Designing a minibinder against a Bacteroidales DUF2693 protein

A tryptophan, set on a helix between a valine and a lysine one turn apart, is the landmark of this site on the target, a DUF2693 domain-containing protein from Bacteroidales. The binder is a helical minibinder of 66 residues.

Target sequence: MKKQVTVTKENREFLEKAFKVSSVMIWKALTFESDTDLARRIRKLAVERGGIEMCFCPVLETMHDSDGYMRQYLPNGVMLEFNKNDGNGSVFFKGKEVRHYDQVMVSEIKFIQGWAMTLK

Starting binder: MEKSLEELLEEFFDSQDEDEMERLAKEILKRARGMSLRSLFPRINFFFFKSPENYYFLQYFLFNYQ

Here is the predicted structure of the unmutated complex.
Amino acid sequence: MKKQVTVTKENREFLEKAFKVSSVMIWKALTFESDTDLARRIRKLAVERGGIEMCFCPVLETMHDSDGYMRQYLPNGVMLEFNKNDGNGSVFFKGKEVRHYDQVMVSEIKFIQGWAMTLK
Amino acid sequence: MEKSLEELLEEFFDSQDEDEMERLAKEILKRARGMSLRSLFPRINFFFFKSPENYYFLQYFLFNYQ
Repeated sequence: MKKQVTVTKENREFLEKAFKVSSVMIWKALTFESDTDLARRIRKLAVERGGIEMCFCPVLETMHDSDGYMRQYLPNGVMLEFNKNDGNGSVFFKGKEVRHYDQVMVSEIKFIQGWAMTLK
Repeated sequence: MEKSLEELLEEFFDSQDEDEMERLAKEILKRARGMSLRSLFPRINFFFFKSPENYYFLQYFLFNYQ
């Protein structure tokens, strides 16, 4: 199980400009793939601007795993689950599936995430 | 004239240069916006063995940089 600091798109872009670093460097900092002084400062500012540290459970991507999933755990307690094999998505809140999407398009991901963040 | 998605993926997974990776990831996302996850992910997953690090960066980029 991996950790990450989740931030909005706007705050990711802010961090890139504030620290004058690439999106790869921001990714390494926010996913704890780097632990340099710079990475720690990036994470600190991200949390100060509303970013939330959370556990990230990556979907298994091995050749023997036919049911690969990508899961995102959002700060409001929502879990998003995308099935990479069939292209479907599900939104879980308080242990229940509250919405299902058939054949998710790449362009729809941000809207699904945005709606899921409105759940309370 | 323009590189195919598979050519972009191959270049992306061969790269260790952060600036090149970011540029290629942006182009990959641009090409992928009209695709379903079902269509896209088998193509990305094909390259996992070349660089799991690049795989996870691209996955993160697709879900967080739109």

All structures and outcomes here come from computation, not from measurement. At the start, the binder's helix 4 runs from that tryptophan, target Trp27, to a hydrophobic patch around target Met70 and Phe82. Helix 2 meets target Ser22 to Val24, while helix 3 and the loop before it lie along target Val104 to Val106. Each round is compared with the parent sequence, the best design up to that point.

Q: Round 1 combines M21I, M35L, F41E and Q66G. Binder Met21 grazes target Val24, binder Met35 shares a backbone hydrogen bond with target Val106, and binder Phe41 rests on target Lys84. The binder's terminal Gln66 touches target Val106 and Lys110 and hydrogen-bonds to the valine's backbone. What happens?

A: The variant ranks far lower, and its position on the target cannot be predicted reliably. Lost packing is a plausible cause, but this round cannot single out an edit.

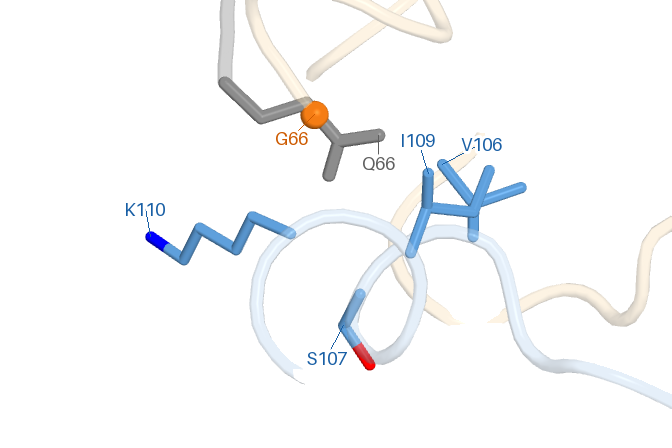
Q66G beside target Val106, Ser107, Ile109 and Lys110, with the old side chain gray, the new residue orange and the target blue. Here and below, any dashes link polar atoms that lie close in one sampled model; the description keeps to bonds found in a majority of the models.

Q: Round 2 makes F41D in helix 3, replacing the ring that lies against target Lys84. How does an aspartate fare?

A: The predicted effect is strongly negative, and no dependable pose emerges. An acid beside a lysine may look attractive, but the ring probably covers the hydrocarbon part of that side chain, which a short carboxylate cannot do.

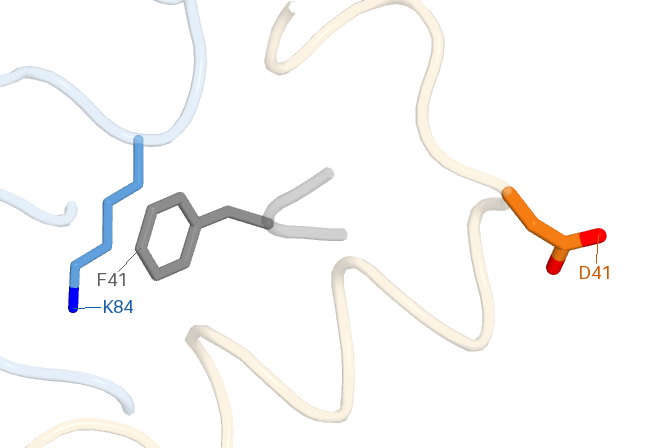
F41D near target Lys84, with the variant laid onto the earlier design's pose.

Q: Round 3 tries A32M in helix 2, where the alanine only brushes target Val106. Does a longer side chain matter?

A: It comes out ahead in the prediction, and A32M enters the parent sequence. The methionine also makes only slight contact with target Val106, so the contacts do not explain the gain.

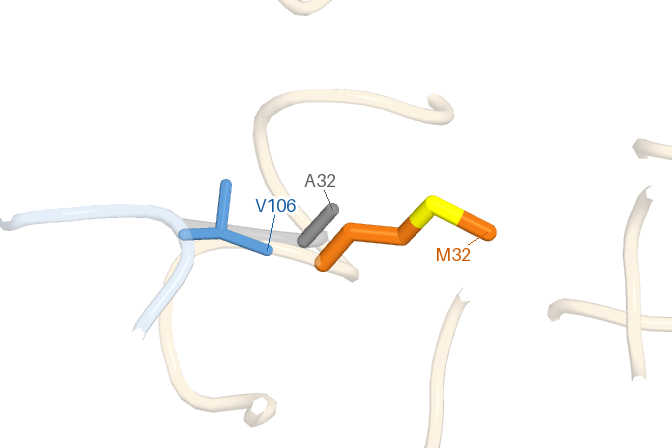
A32M beside target Val106.

Q: Round 4 brings E22Y, G34F, E53F and Q59I. Binder Glu22 touches target Ser22 and hydrogen-bonds to target Ser23, and binder Gly34 skims target Met105. In helix 4, Glu53 rests on target Trp27 and forms a salt bridge with target Lys28, while Gln59 meets target Met70. What is the result?

A: The set is inferior by the score and is dropped. The binder shifts: its Tyr22 has no steady partner, its Phe53 lands on target Gln4, Met54 and Phe56, and its Phe57 and Tyr60 leave target Trp27. Removing polar pairings may have loosened the original alignment, though no edit is isolated.

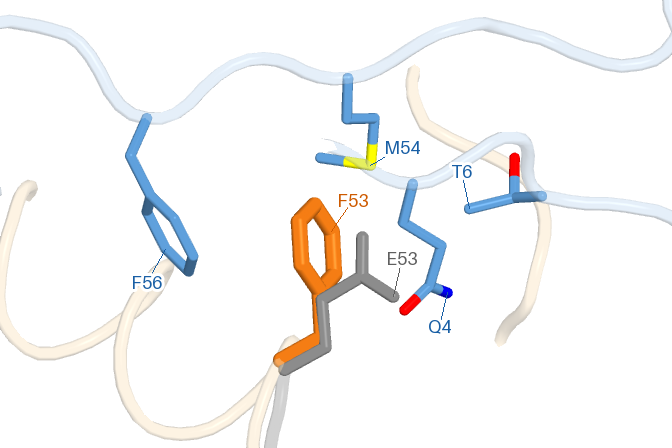
E53F with target Gln4, Met54 and Phe56, the old binder laid onto the new pose.

Q: Round 5 makes F57Y in helix 4, where the ring sits against target Ser23, Val24 and Trp27. What does a hydroxyl do?

A: The ranking is essentially unchanged, and the parent sequence stays. The tyrosine keeps the packing and hydrogen-bonds to target Ser23, while binder Glu22 loses its bond to that serine's backbone. The new bond seems to add little overall.

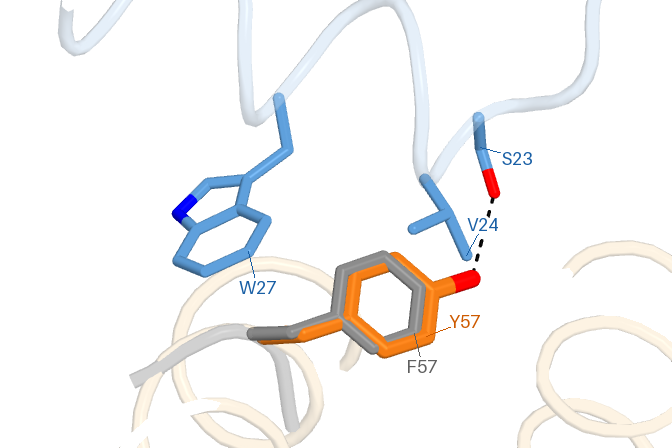
F57Y against target Ser23, Val24 and Trp27.

Q: Round 6 tests M35R in the loop after helix 2, where the methionine's backbone pairs with that of target Val106. Does the side chain count?

A: The edit is computed to be highly unfavorable, leaving the binder without a reliable placement. Arginine could in principle make the same backbone bond, so its charge or bulk may be the difficulty.

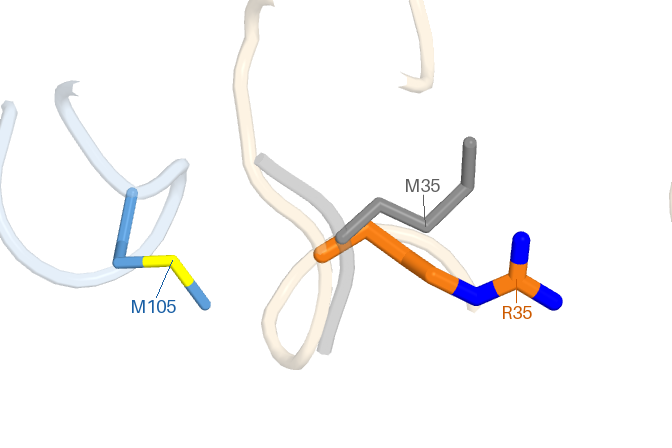
M35R beside target Met105.

Q: Round 7 makes F63L in helix 4. The phenylalanine sits among target Met70, Phe82 and Ile109, and its backbone hydrogen-bonds to target Gln113. How does leucine compare?

A: Leucine ranks higher, so F63L joins A32M in the parent sequence. It keeps the backbone bond and the packing with target Met70 and Phe82, and trades target Ile109 for Gln72. A smaller, branched hydrophobic side chain probably fits this patch more comfortably.

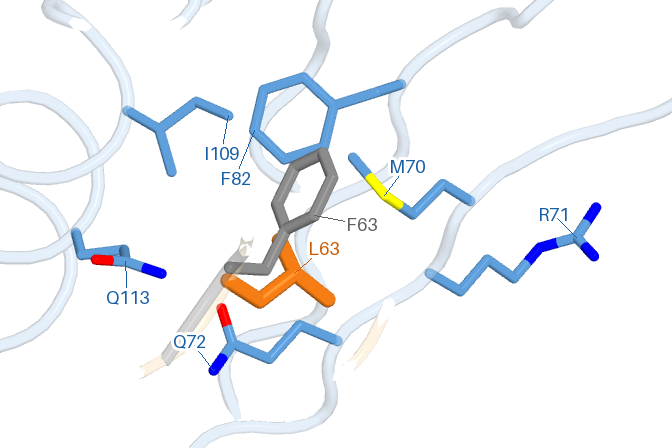
F63L among target Met70, Gln72, Phe82, Ile109 and Gln113.

Q: Round 8 introduces Y56R in helix 4, where the tyrosine lightly touches target Trp27, Glu61 and Asp65. What follows?

A: The variant comes out far behind in the prediction. The arginine lies on target Phe56, binder Glu18 loses target Val24 and Lys28, and binder Leu37 loses target Val106. New contacts form elsewhere, but the tyrosine may have helped seat the binder more than its light touch suggests.

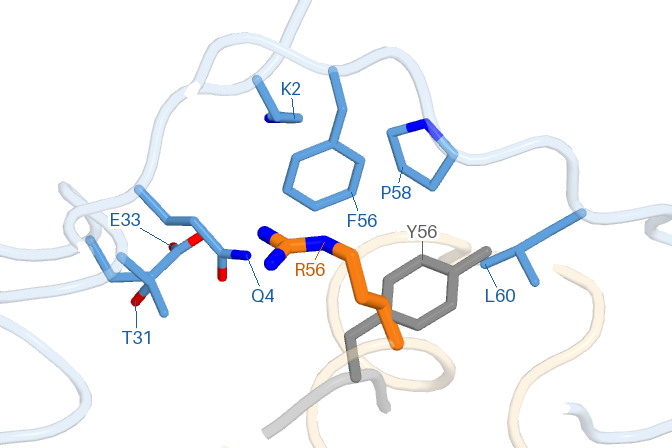
Y56R near target Thr31, Phe56 and Pro58, the old binder laid onto the new pose.

Q: Round 9 repeats F57Y, now with binder Leu63 present. The phenylalanine still contacts target Ser23, Val24 and Trp27. Does the background matter?

A: Again the two rank about level, and the edit is not kept. The hydrogen bond to target Ser23 reappears, perhaps only repaying the cost of taking both hydroxyls away from water.

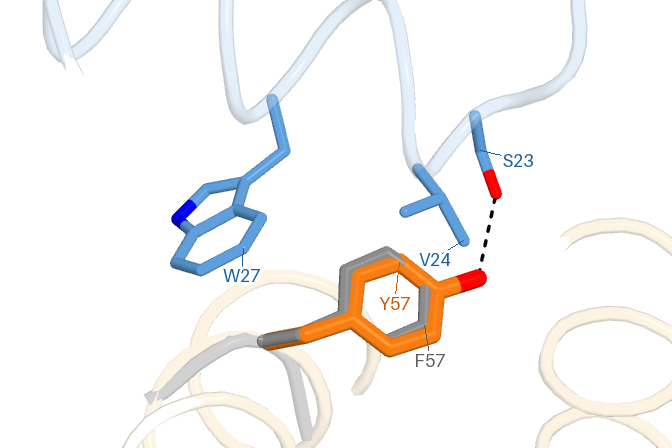
F57Y with target Ser23, Val24 and Trp27.

Q: Round 10 tries M35N at the loop residue whose backbone bonds to target Val106. How does a small amide do?

A: The predicted effect is negative, although the backbone bond survives. The contacts give no reason; together with M35R, the result suggests that this position prefers a nonpolar side chain.

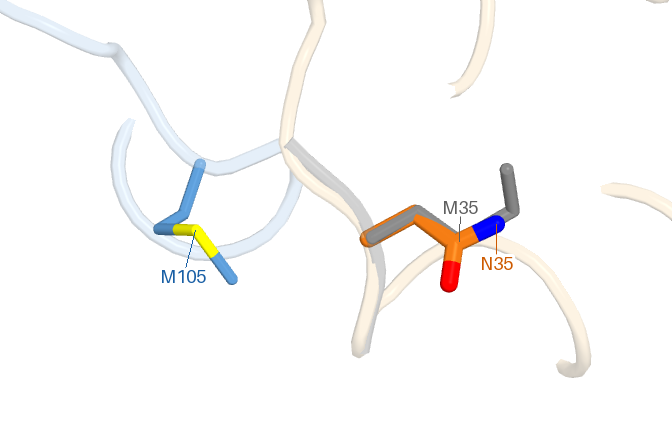
M35N beside target Met105.

Q: Round 11 makes L63H, where the leucine nestles against target Met70, Gln72 and Phe82 and its backbone bonds to target Gln113. What does histidine do here?

A: It ranks much lower. The histidine hydrogen-bonds to target Gln113, but the packing is gone, the binder moves, and its Glu18 loses target Ser22, Val24 and Lys28. A polar ring probably suits this greasy patch poorly.

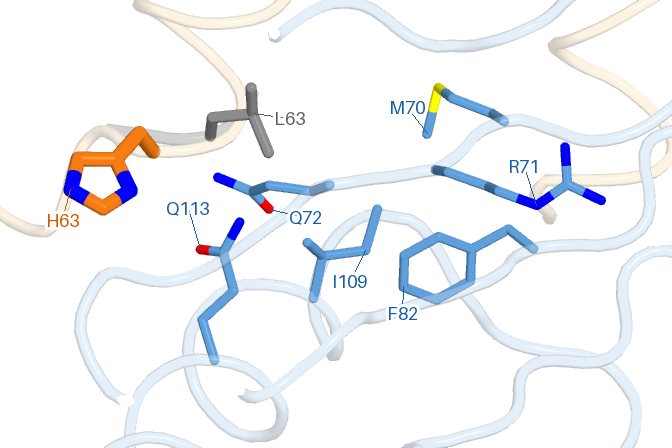
L63H among target Met70, Gln72, Phe82 and Gln113.

Q: Round 12 combines E18R, D19N and R33M in helix 2 with Y60I in helix 4. Binder Glu18 hydrogen-bonds to target Ser22, touches target Val24 and pairs with target Lys28. Binder Asp19 grazes target Ser22, binder Arg33 grazes target Val106 and Ser107, and binder Tyr60 leans on target Trp27. How does the set fare?

A: It is computed to be unfavorable. In a shifted pose, binder Met33 meets target Ser107, but the other three new residues hold no steady contact. Reversing the charge facing target Lys28 and removing a ring from target Trp27 are both plausible causes.

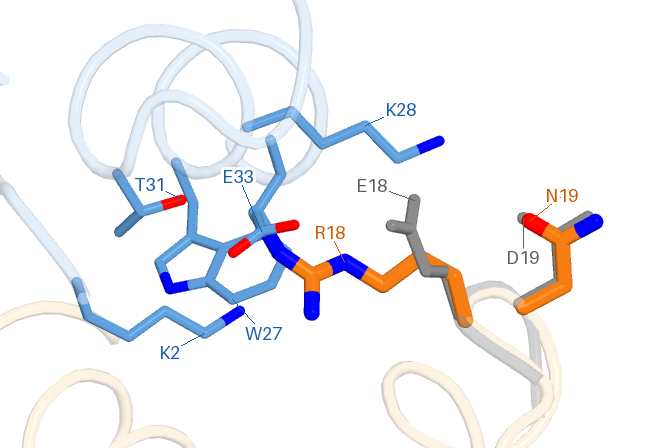
E18R and D19N with target Trp27, Lys28 and Thr31, the old binder laid onto the new pose.

Q: Round 13 makes N64D at the end of helix 4. The asparagine lies against target Arg12, bonds to it through the binder backbone, and hydrogen-bonds to target Gln72. What does a negative charge change?

A: The variant is inferior by the score. Both hydrogen bonds remain, but packing with target Arg12 is lost and no salt bridge appears. Binder Leu37 also parts from target Val106 and Ile109. The charge may cost more to desolvate than it returns.

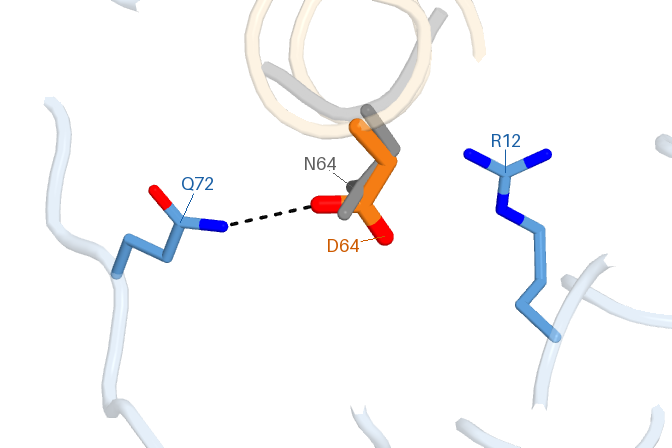
N64D with target Arg12 and Gln72.

Q: Round 14 brings M32S, F57Y, Q59E and Q66N. Binder Met32 brushes target Val106, and binder Phe57 covers target Ser23, Val24 and Trp27. Binder Gln59 touches target Met70 and hydrogen-bonds to target Lys84, while binder Gln66 contacts target Val106 and Lys110 and bonds to the valine's backbone. What happens?

A: The combination is superior by the score and becomes the parent sequence. Binder Glu59 forms a salt bridge with target Lys84, despite the like charge of nearby target Asp65. Binder Tyr57 bonds to target Ser23, binder Asn66 rests on target Ile109 and Lys110, and binder Ser32 stays peripheral. Binder Arg33 also gains a backbone pairing with target Ser107. The salt bridge may help, but no single edit can be credited.

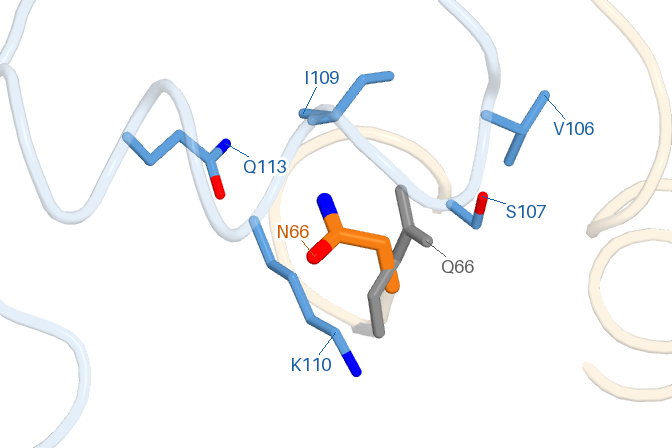
Q66N near target Val106, Ser107, Ile109 and Lys110.

Q: Round 15 tries L37I in helix 3. The leucine fits against target Phe82, Val104 and Val106 and pairs backbones with target Val104. Does moving the branch matter?

A: The predicted effect is roughly neutral, so leucine stays. Isoleucine keeps the backbone bond and contacts target Phe82, Gly87, Val104 and Ile109, apparently an even exchange of hydrophobic packing.

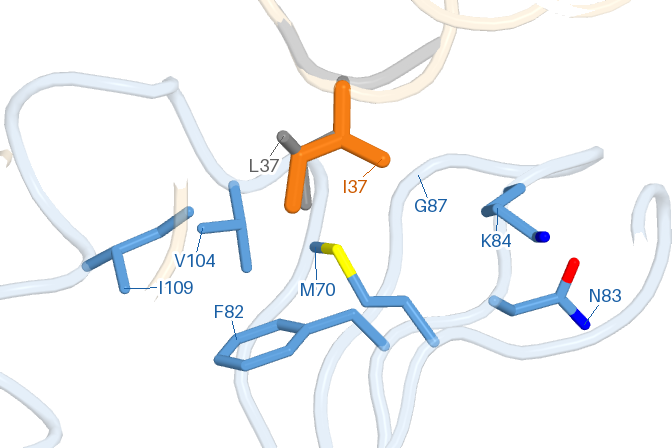
L37I among target Phe82, Gly87, Val104 and Ile109.

Q: Round 16 makes N66F at the binder's C-terminus, where the asparagine touches target Ile109 and Lys110. How does a ring fare?

A: It comes out far behind in the prediction. The phenylalanine contacts target Val106 and Lys110, binder Arg33 loses its backbone bond with target Ser107, and binder Tyr57 no longer packs against target Ser23. The added bulk may push the neighboring backbones apart.

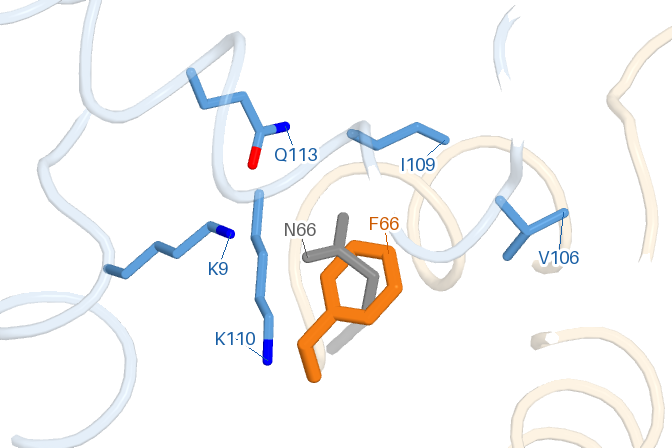
N66F near target Val106, Ile109 and Lys110.

Q: Round 17 combines L37Y, Y57M, E59F and N66D. Binder Leu37 sits against target Phe82, Val104 and Val106, and binder Tyr57 against target Ser23, Val24 and Trp27. Binder Glu59 touches target Met70 and pairs with target Lys84, and binder Asn66 meets target Ile109 and Lys110. What is the outcome?

A: The variant ranks far lower, with no trustworthy arrangement of the complex, and is discarded. Crowding at binder position 37, the lost ring and the lost salt bridge could each contribute.

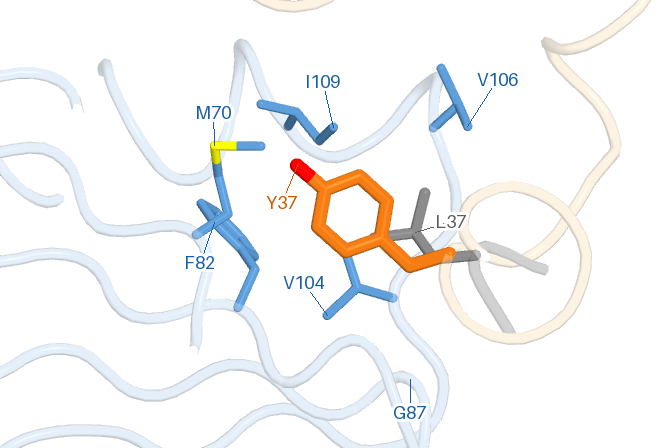
L37Y among target Met70, Phe82, Val104 and Val106.

The best design is the parent sequence from round 14. It differs from the start by A32S, F57Y, Q59E, F63L and Q66N, ranks far higher, and has a confidently predicted interface.

Final binder: MEKSLEELLEEFFDSQDEDEMERLAKEILKRSRGMSLRSLFPRINFFFFKSPENYYYLEYFLLNYN

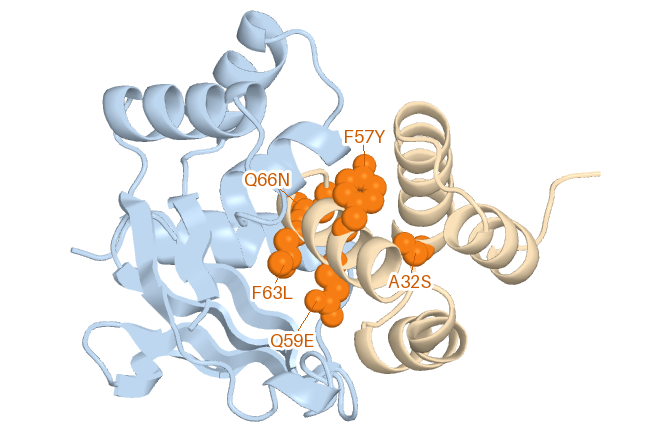
The final complex, with the target pale blue, the binder pale orange and the side chains that differ from the start as orange spheres.

So what does this target want? The predictions favor hydrophobic cover for the patch around target Met70, Phe82 and Val104: leucine at binder position 63, leucine or isoleucine at 37, and phenylalanine at 41. They prefer methionine at binder position 35, within a stretch that pairs backbones with target Val104, Val106 and Ser107. Target Trp27 is covered by rings at binder positions 57 and 60, with phenylalanine and tyrosine about equal at 57.

Around that core, the favored design sets binder Glu18 and Glu53 against target Lys28, binder Glu22 against target Ser23, and binder Glu59 against target Lys84, although these positions were edited only in groups. On the binder, the predictions argue against aspartate at 41 or 64, arginine or asparagine at 35, arginine in place of Tyr56, histidine at 63 and a bulky ring at 66.